The binder covers a mostly greasy patch on the target, the PEP-utilising enzyme mobile domain-containing protein. Two helices supply most of this patch: one offers a tryptophan flanked by aliphatic residues, the other a run of proline, alanine and threonine. Charged residues sit around and between these greasy parts, so a binder has to satisfy both kinds of chemistry. The structures here are models, and each verdict on binding comes from a computed judgement of the interface, not from a measurement.

Target sequence: MKSEEISEIKGFPSSPGLAIGAARVIRLVEQIWEVEPGEILVCPATNPAWTPVFTKIKAVVTDIGGLTSHAAIVSREYGIPAVTGTGIATSVIKTGDIIKVDGDKGIVIILKRASSNPNSFYLPHLP

Starting binder sequence: DLREYLLKNKSEEELAEIFKEAAKKSKKVKEYYDIYLKKGGKIFKSKKYFVEFIVLAIKLVKQ

The two are predicted to dock like this:
Amino acid sequence: MKSEEISEIKGFPSSPGLAIGAARVIRLVEQIWEVEPGEILVCPATNPAWTPVFTKIKAVVTDIGGLTSHAAIVSREYGIPAVTGTGIATSVIKTGDIIKVDGDKGIVIILKRASSNPNSFYLPHLP
Amino acid sequence: DLREYLLKNKSEEELAEIFKEAAKKSKKVKEYYDIYLKKGGKIFKSKKYFVEFIVLAIKLVKQ
């Protein structure tokens, strides 16, 4: 049986712009320290304690929230793209996936999956 | 409630000193502190957001 693969995720177009980058999936506010500069935050929702992370990220994607959610409002304040209310982003996207966030259209596309082998794709094989 | 205490009892200048002290104890906090200085102390849109972050920083460095 073929495994179904989702590469396009829809949500609300909560902050305009386009960004491509590595996804950082977090679920707890204490995980904000794991976020690296230039990553795209993927989380269930944001709250006021998550605001500083908006200084480091290229875009934000949430499972929950509309056009007036905390993530939507703060993303507009910081001038970064946001797609909110996707329902499934944290279950579909994995940390390290290369994703494109289209905040104008409310679309997130998974461009490349994170490697399932942390030592890269190359395997030792015979000469 | 540390969040409520800081919000009610500390000025933004006092919160900045707490931030600076936490940054001495953690490179992760220092990354945000350096950005905070670069933006002239305007990284947070309100005192409430600043306090929420300070609570997280205190928890991280407190162990």

On the target, the first helix presents V29, E30, I32 and W33, and the second P48, A49, T51, P52, V53, T55 and K56. E36 and N47 lie in loops, and H70 and Y78 sit in helices nearby. The binder is a 63-residue minibinder that answers with helix 3, helix 4 and the loop between them. From helix 3, K28, V29 and Y32 gather around target W33, and E31 forms a salt bridge with target K56. In the loop, I43 and F44 rest on T55 and P52, while K45 pairs with target E77. From helix 4, Y49, E52, F53, L56 and L60 cover P48, A49, T51, P52, V29 and W33.

**Step 1: S26D + L60K**

Record for S26D + L60K, made on the starting design. Predicted outcome: a gain of affinity. Both swaps carry forward. Binder S26 is in a loop and has no steady contact with the target, either as serine or as aspartate. Binder position 60, on helix 4, lies against target W33 before and after the swap. Lysine's long carbon chain can plausibly cover the tryptophan while its charged end stays in water, though the two swaps are not separated here. The loop also shifts: I43 moves from T55 to P52, and its backbone gives up a hydrogen bond to Y78.

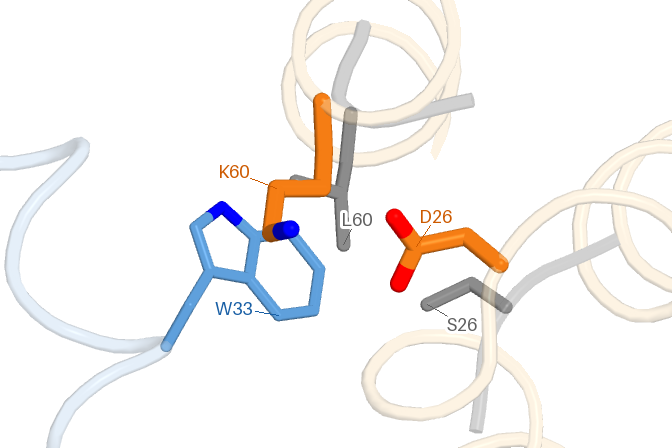
Binder swap S26D + L60K near target W33, with the old side chains gray, the new ones orange and the target's residues blue. Throughout, dashed lines are the polar contacts of just the one model drawn; only those that persist from model to model count as bonds in the text.

**Step 2: E31R**

If E31R were made, binding of this binder to the target would probably be compromised. The best design so far keeps its glutamate. E31 sits on helix 3 and forms a salt bridge with target K56. Arginine reverses the charge and pairs with target E36 instead. Other contacts even appear: K28 hydrogen-bonds to the backbone of W33, and F53 reaches A49. The likely cost is that K56 loses its acidic partner and has a second positive charge nearby, which the new pairing does not seem to repay.

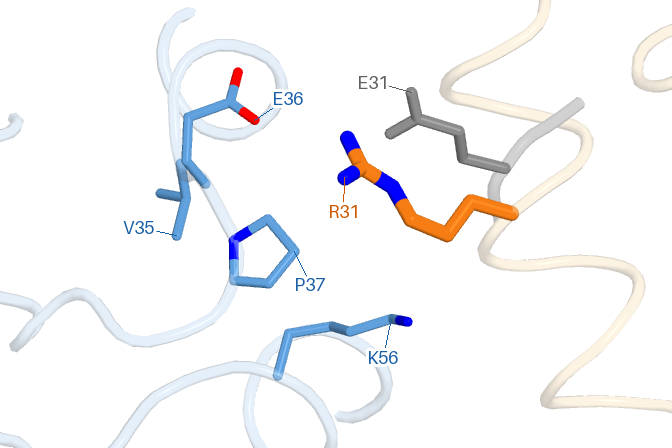
Binder swap E31R, drawn with target V35, E36, P37 and K56.

**Step 3: I54V + A57M**

Shown here is this binder carrying I54V + A57M, which is predicted to underperform the best design so far in binding the target. Neither swap is kept. Both positions are on helix 4. I54 has no steady contact with the target, and valine has none either. A57 lies against target W33, and so does the much longer methionine. The listed contacts therefore do not explain the loss. Methionine's extra bulk beside the tryptophan is a possible cause, but the swaps were made together and the valine cannot be ruled out.

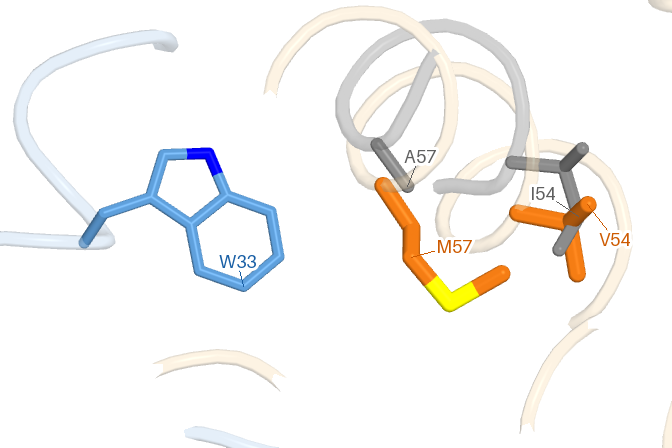
Binder swap I54V + A57M, drawn with target W33.

**Step 4: K39H**

The modeled complex suggests that K39H, versus the best design so far, tightens binding to the target. Histidine now becomes part of the best design so far. Position 39 is near the end of helix 3, at the rim of the interface. The lysine there only grazes target T55; the histidine grazes both T55 and Y78. An aromatic ring near a tyrosine is a reasonable match, but the contacts are light and F53 loses its hold on P52 in the same model, so the reason stays tentative.

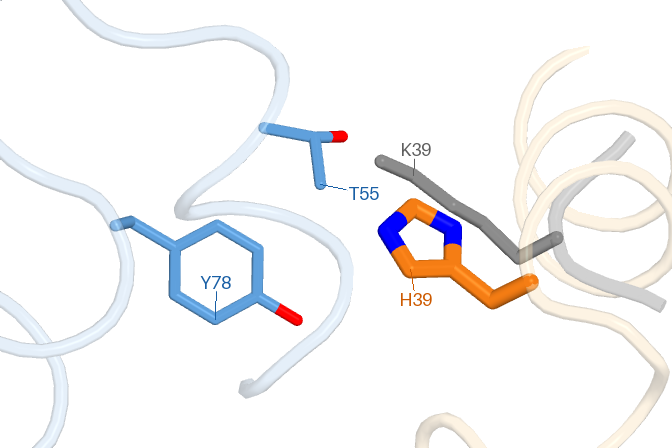
Binder swap K39H, drawn with target T55 and Y78.

**Step 5: E31L + L56M**

Record for E31L + L56M. Predicted outcome: loss of affinity. The design from step 4 stands. On helix 3, E31 holds target K56 through a salt bridge, and the leucine that replaces it makes only slight contact with the same lysine. On helix 4, L56 lies on target V29, and methionine covers V29 and adds W50. Around them, K28 gains both packing on W33 and a hydrogen bond to its backbone, and Y32 gains a hydrogen bond to K56. Leucine cannot answer K56's charge, which may outweigh these gains and agrees with step 2. The part played by methionine is not isolated.

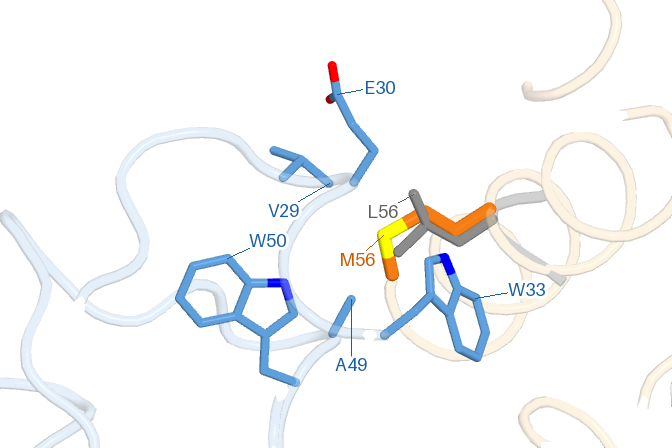
The L56M part of binder swap E31L + L56M, drawn with target V29, E30, W33, A49 and W50.

**Step 6: F44G + K45F**

If F44G + K45F were made, binding of this binder to the target would probably be badly compromised. The loop stays as it was. F44 rests on target P52, and its neighbor K45 forms a salt bridge with target E77. Glycine at 44 has no side chain to offer and makes no steady contact. Phenylalanine at 45 takes over on P52, where F53 also returns, but the pairing with E77 is gone. The aromatic group has in effect moved one place along the loop, and the model suggests that this is a poor substitute for having it at 44.

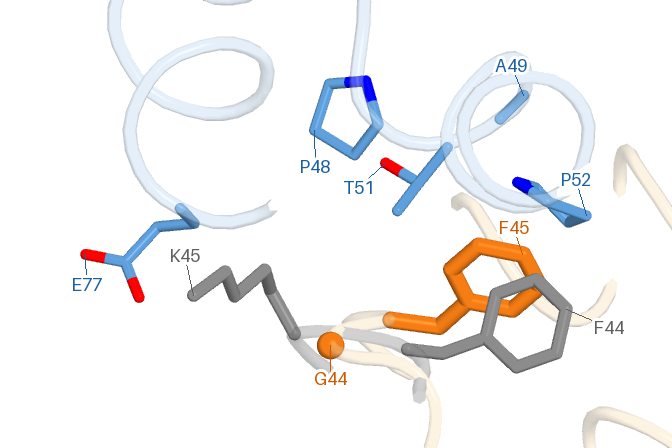
Binder swap F44G + K45F, drawn with target P48, A49, T51, P52 and E77.

**Step 7: K45E + L56A**

Shown here is this binder carrying K45E + L56A, which is predicted to outperform the best design so far by a wide margin in binding the target. Both swaps carry forward. In the loop, K45 gives up its salt bridge with target E77, and the glutamate lies against P48 instead. On helix 4, L56 touches target V29, while the smaller alanine touches V29 and E30. Helix 3 gains as well: K28 packs on W33, and Y32 both packs on I32 and hydrogen-bonds to its backbone. A smaller residue at 56 may allow a closer fit between binder and target, but the two swaps arrive together and the gain cannot be assigned to either.

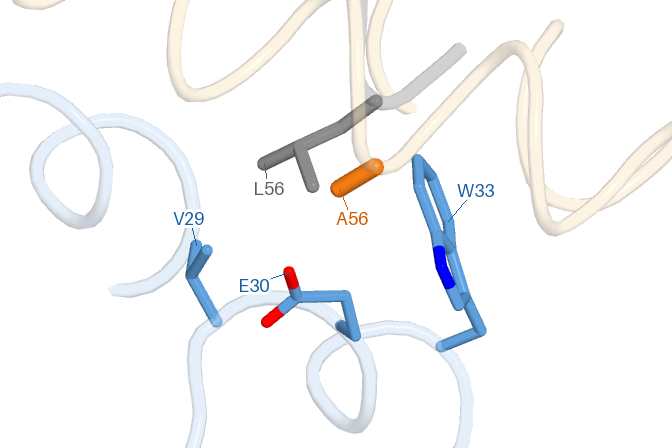
The L56A part of binder swap K45E + L56A, drawn with target V29, E30 and W33.

**Step 8: I43W + F44I**

The modeled complex suggests that I43W + F44I, versus the best design so far, greatly loosens binding to the target. The loop keeps I43 and F44. I43 sits on target T51 and P52; tryptophan keeps P52 but trades T51 for T55. F44 sits on A49 and P52, and isoleucine covers both and adds P48. Nearby, I35 slides from P52 to T55, E45 leaves P48, and F53 picks up P52. A contact tally would not predict so large a loss. Tryptophan's size may disturb the loop's neighbors, though the isoleucine could share the blame.

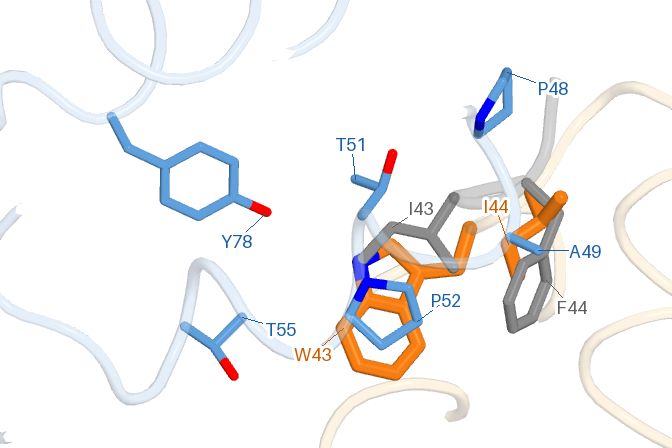
Binder swap I43W + F44I, drawn with target P48, A49, T51, P52, T55 and Y78.

**Step 9: F53M + K60M**

Record for F53M + K60M. Predicted outcome: loss of affinity. Neither methionine is retained. Both positions are on helix 4 and face target W33. F53 also covers I32 and A49; methionine keeps I32 and W33 but lets A49 go. At 60, methionine lies on W33 just as lysine does, without the charge, and A56 now reaches W33 too. The missing A49 contact may contribute, but the model does not show which of the two swaps matters more.

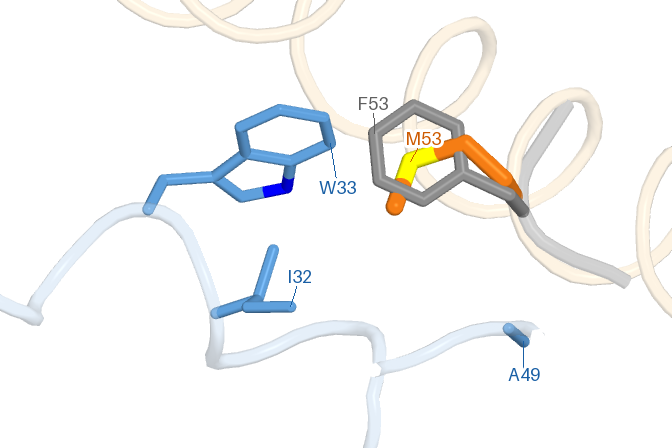
The F53M part of binder swap F53M + K60M, drawn with target I32, W33 and A49.

**Step 10: I43Y + F44L**

If I43Y + F44L were made, binding of this binder to the target would probably be severely compromised. The loop again stays unchanged. Tyrosine at 43 holds the same target residues as isoleucine, T51 and P52. Leucine at 44 only skims P48, A49 and P52, where phenylalanine sits firmly on the last two. I35 also loses P52, and F53 loses A49. Leucine lacks the broad aromatic face that phenylalanine offers to a proline, which is a likely part of the loss, although tyrosine's share remains unknown.

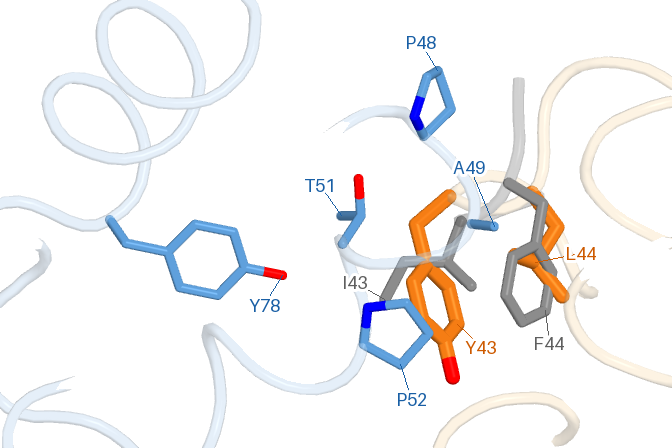
Binder swap I43Y + F44L, drawn with target P48, A49, T51, P52 and Y78.

**Step 11: Y32R**

Shown here is this binder carrying Y32R, which is predicted to underperform the best design so far by a wide margin in binding the target. Tyrosine stays. Y32 is at the heart of helix 3's contribution: it packs on target I32, W33, P52, V53 and K56 and hydrogen-bonds to the backbone of I32. With arginine, the model cannot settle on a reliable placement, so there are no new contacts to compare. The probable reason is that arginine removes an aromatic ring from a greasy site and brings a positive charge close to K56.

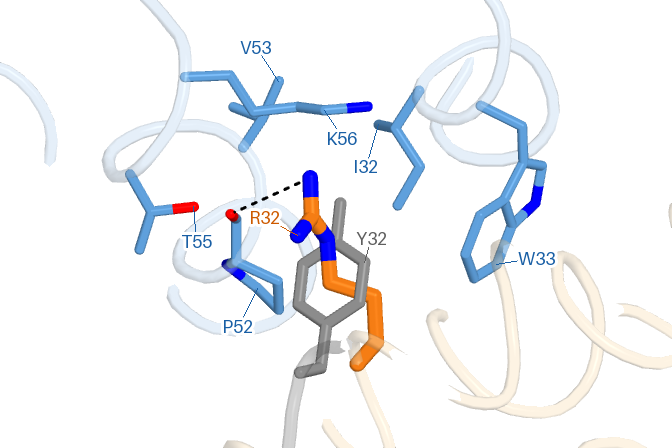
Binder swap Y32R, drawn with target I32, W33, P52, V53, T55 and K56.

**Step 12: K28E + V29I**

The modeled complex suggests that K28E + V29I, versus the best design so far, loosens binding to the target. Both original residues remain. K28, on helix 3, packs on target W33 and forms a salt bridge with target E36. Glutamate loses that bridge and has only a faint touch on W33. Next to it, isoleucine packs on W33 much as valine does. I35 gains T55, while F53 loses A49. Placing an acid near the acidic E36 is the likelier fault, but V29I was not tried alone.

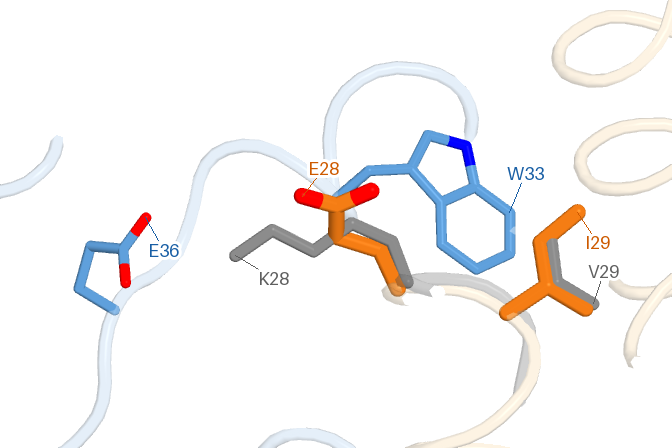
Binder swap K28E + V29I, drawn with target W33 and E36.

**Step 13: I35Q**

Record for I35Q. Predicted outcome: a large loss of affinity. Isoleucine keeps its place. I35 is on helix 3 and lies against target P52 and the side of K56. Glutamine leaves both and settles on T55, and F53 loses A49 as well. This is a single swap, so the loss belongs to position 35. A polar amide is probably a poor match for the greasy surface around P52.

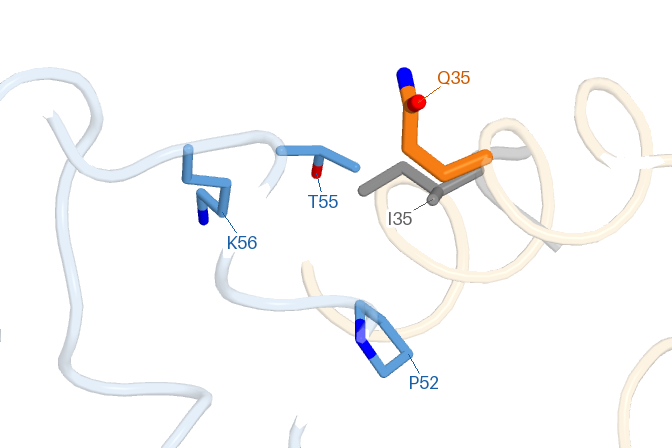
Binder swap I35Q, drawn with target P52, T55 and K56.

**Step 14: I43M + A56H**

If I43M + A56H were made, binding of this binder to the target would probably be heavily compromised. The best design so far does not change. I43 covers target T51 and P52 from the loop, and A56 touches V29 and E30 from helix 4. With both swaps in place, the model finds no dependable arrangement of the two proteins, so the new contacts cannot be read. Histidine is much larger than alanine and may not fit at 56, but methionine at 43 could be involved too.

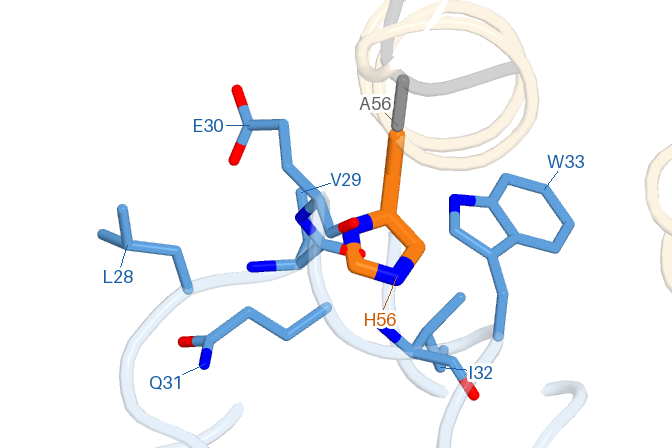
The A56H part of binder swap I43M + A56H, laid onto the earlier design's pose with target L28, V29, E30, Q31, I32 and W33.

**Step 15: A56Y**

Shown here is this binder carrying A56Y, which is predicted to fall far short of the best design so far in binding the target. Alanine stays at 56. Tyrosine still touches target V29 and E30, the same pair as alanine. The damage shows around it: F53 loses I32 and A49, and K59 loses its salt bridge with E30. The swap stands alone, so the loss is tied to this position, and the likely reason is that a large ring here pushes good neighbors out of place.

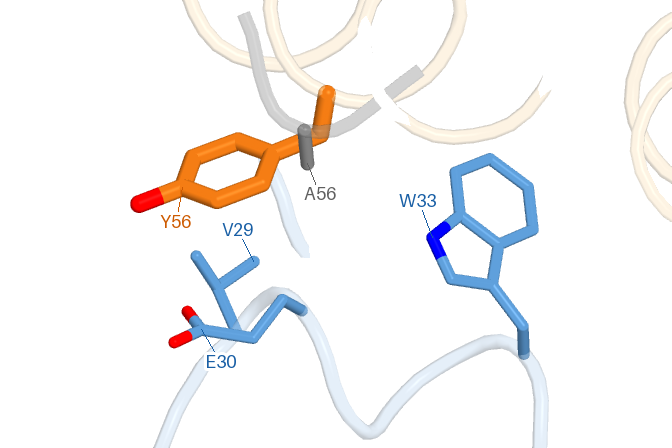
Binder swap A56Y, drawn with target V29, E30 and W33.

**Step 16: R3W**

The modeled complex suggests that R3W, versus the best design so far, does not noticeably change binding to the target. Arginine is kept. R3 is on helix 1, at the margin of the interface, where it only brushes target E30. Tryptophan makes no steady contact at all. F53 loses A49 in this model, yet the prediction hardly moves. A side chain with so little contact probably has little to lose.

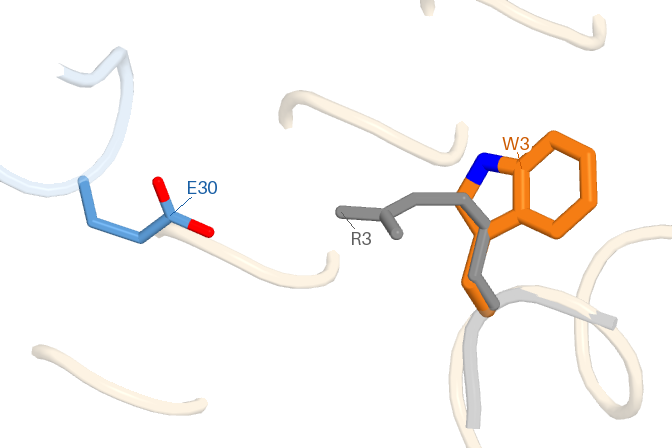
Binder swap R3W, drawn with target E30.

**Step 17: F53W + K60M**

Record for F53W + K60M. Predicted outcome: a large loss of affinity. F53 and K60 both stay. Tryptophan at 53 keeps target I32 and W33 but exchanges A49 for P52. Methionine at 60 still lies on W33. On helix 3, K28 gains a hydrogen bond to the backbone of W33, but Y32 loses I32 entirely, both packing and hydrogen bond, and I35 moves from P52 to T55. Step 9 had the same K60M with methionine at 53 and a milder loss, so tryptophan looks like the poorer choice of the two, perhaps because its bulk displaces helix 3's contacts.

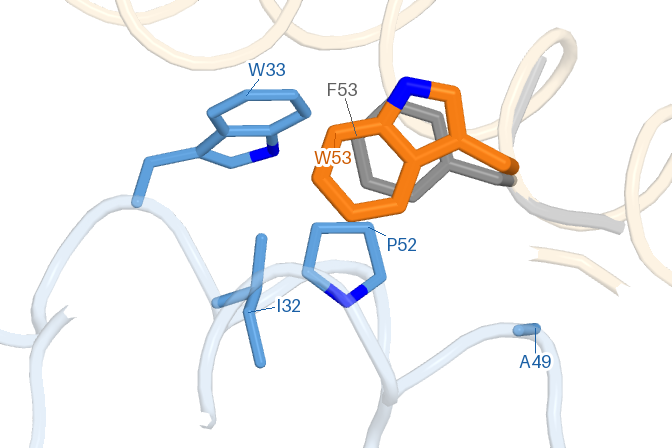
The F53W part of binder swap F53W + K60M, drawn with target I32, W33, A49 and P52.

**What this target wants from a binder**

The overall best is the design reached at step 7, which carries S26D, K39H, K45E, L56A and L60K. It is predicted to bind far better than the starting design.

Final binder sequence: DLREYLLKNKSEEELAEIFKEAAKKDKKVKEYYDIYLKHGGKIFESKKYFVEFIVAAIKKVKQ

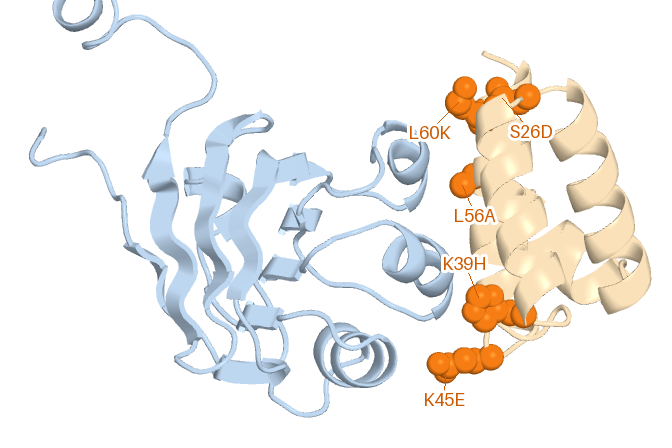
The whole final complex, with the target pale blue, the binder pale orange and the side chains that differ from the start as orange spheres.

The predictions favor a binder that meets target W33 and P52 with well-fitted greasy side chains and answers the charges around them with opposite ones. On helix 3, position 32 wants tyrosine rather than arginine, and position 35 wants a greasy residue such as isoleucine rather than glutamine. Position 31 favors an acid facing K56: arginine is predicted to be worse, and leucine also loses, though in company with another swap. Position 28 seems to favor a base near E36, with the same caution about a paired swap.

In the loop, phenylalanine at 44 is preferred over glycine, isoleucine and leucine, and isoleucine at 43 over tryptophan, tyrosine and methionine. Every one of those trials changed a second residue, so these are consistent leanings rather than isolated effects. Glutamate at 45 belongs to the best design, but its own worth is unproven.

On helix 4, position 56 should stay small. Tyrosine alone is predicted to do serious harm there, and histidine and methionine fare badly in combinations. Phenylalanine suits 53 better than methionine or tryptophan in the pairs tried, and lysine at 60 can cover W33 while keeping its charge. Y49, E52 and K59 also make contacts in the final model, but no swap tests them. What to avoid is extra bulk at 56, like charges facing K56 or E36, and polar groups against P52. A new contact is not proof of a better binder either, since several weaker designs gained some.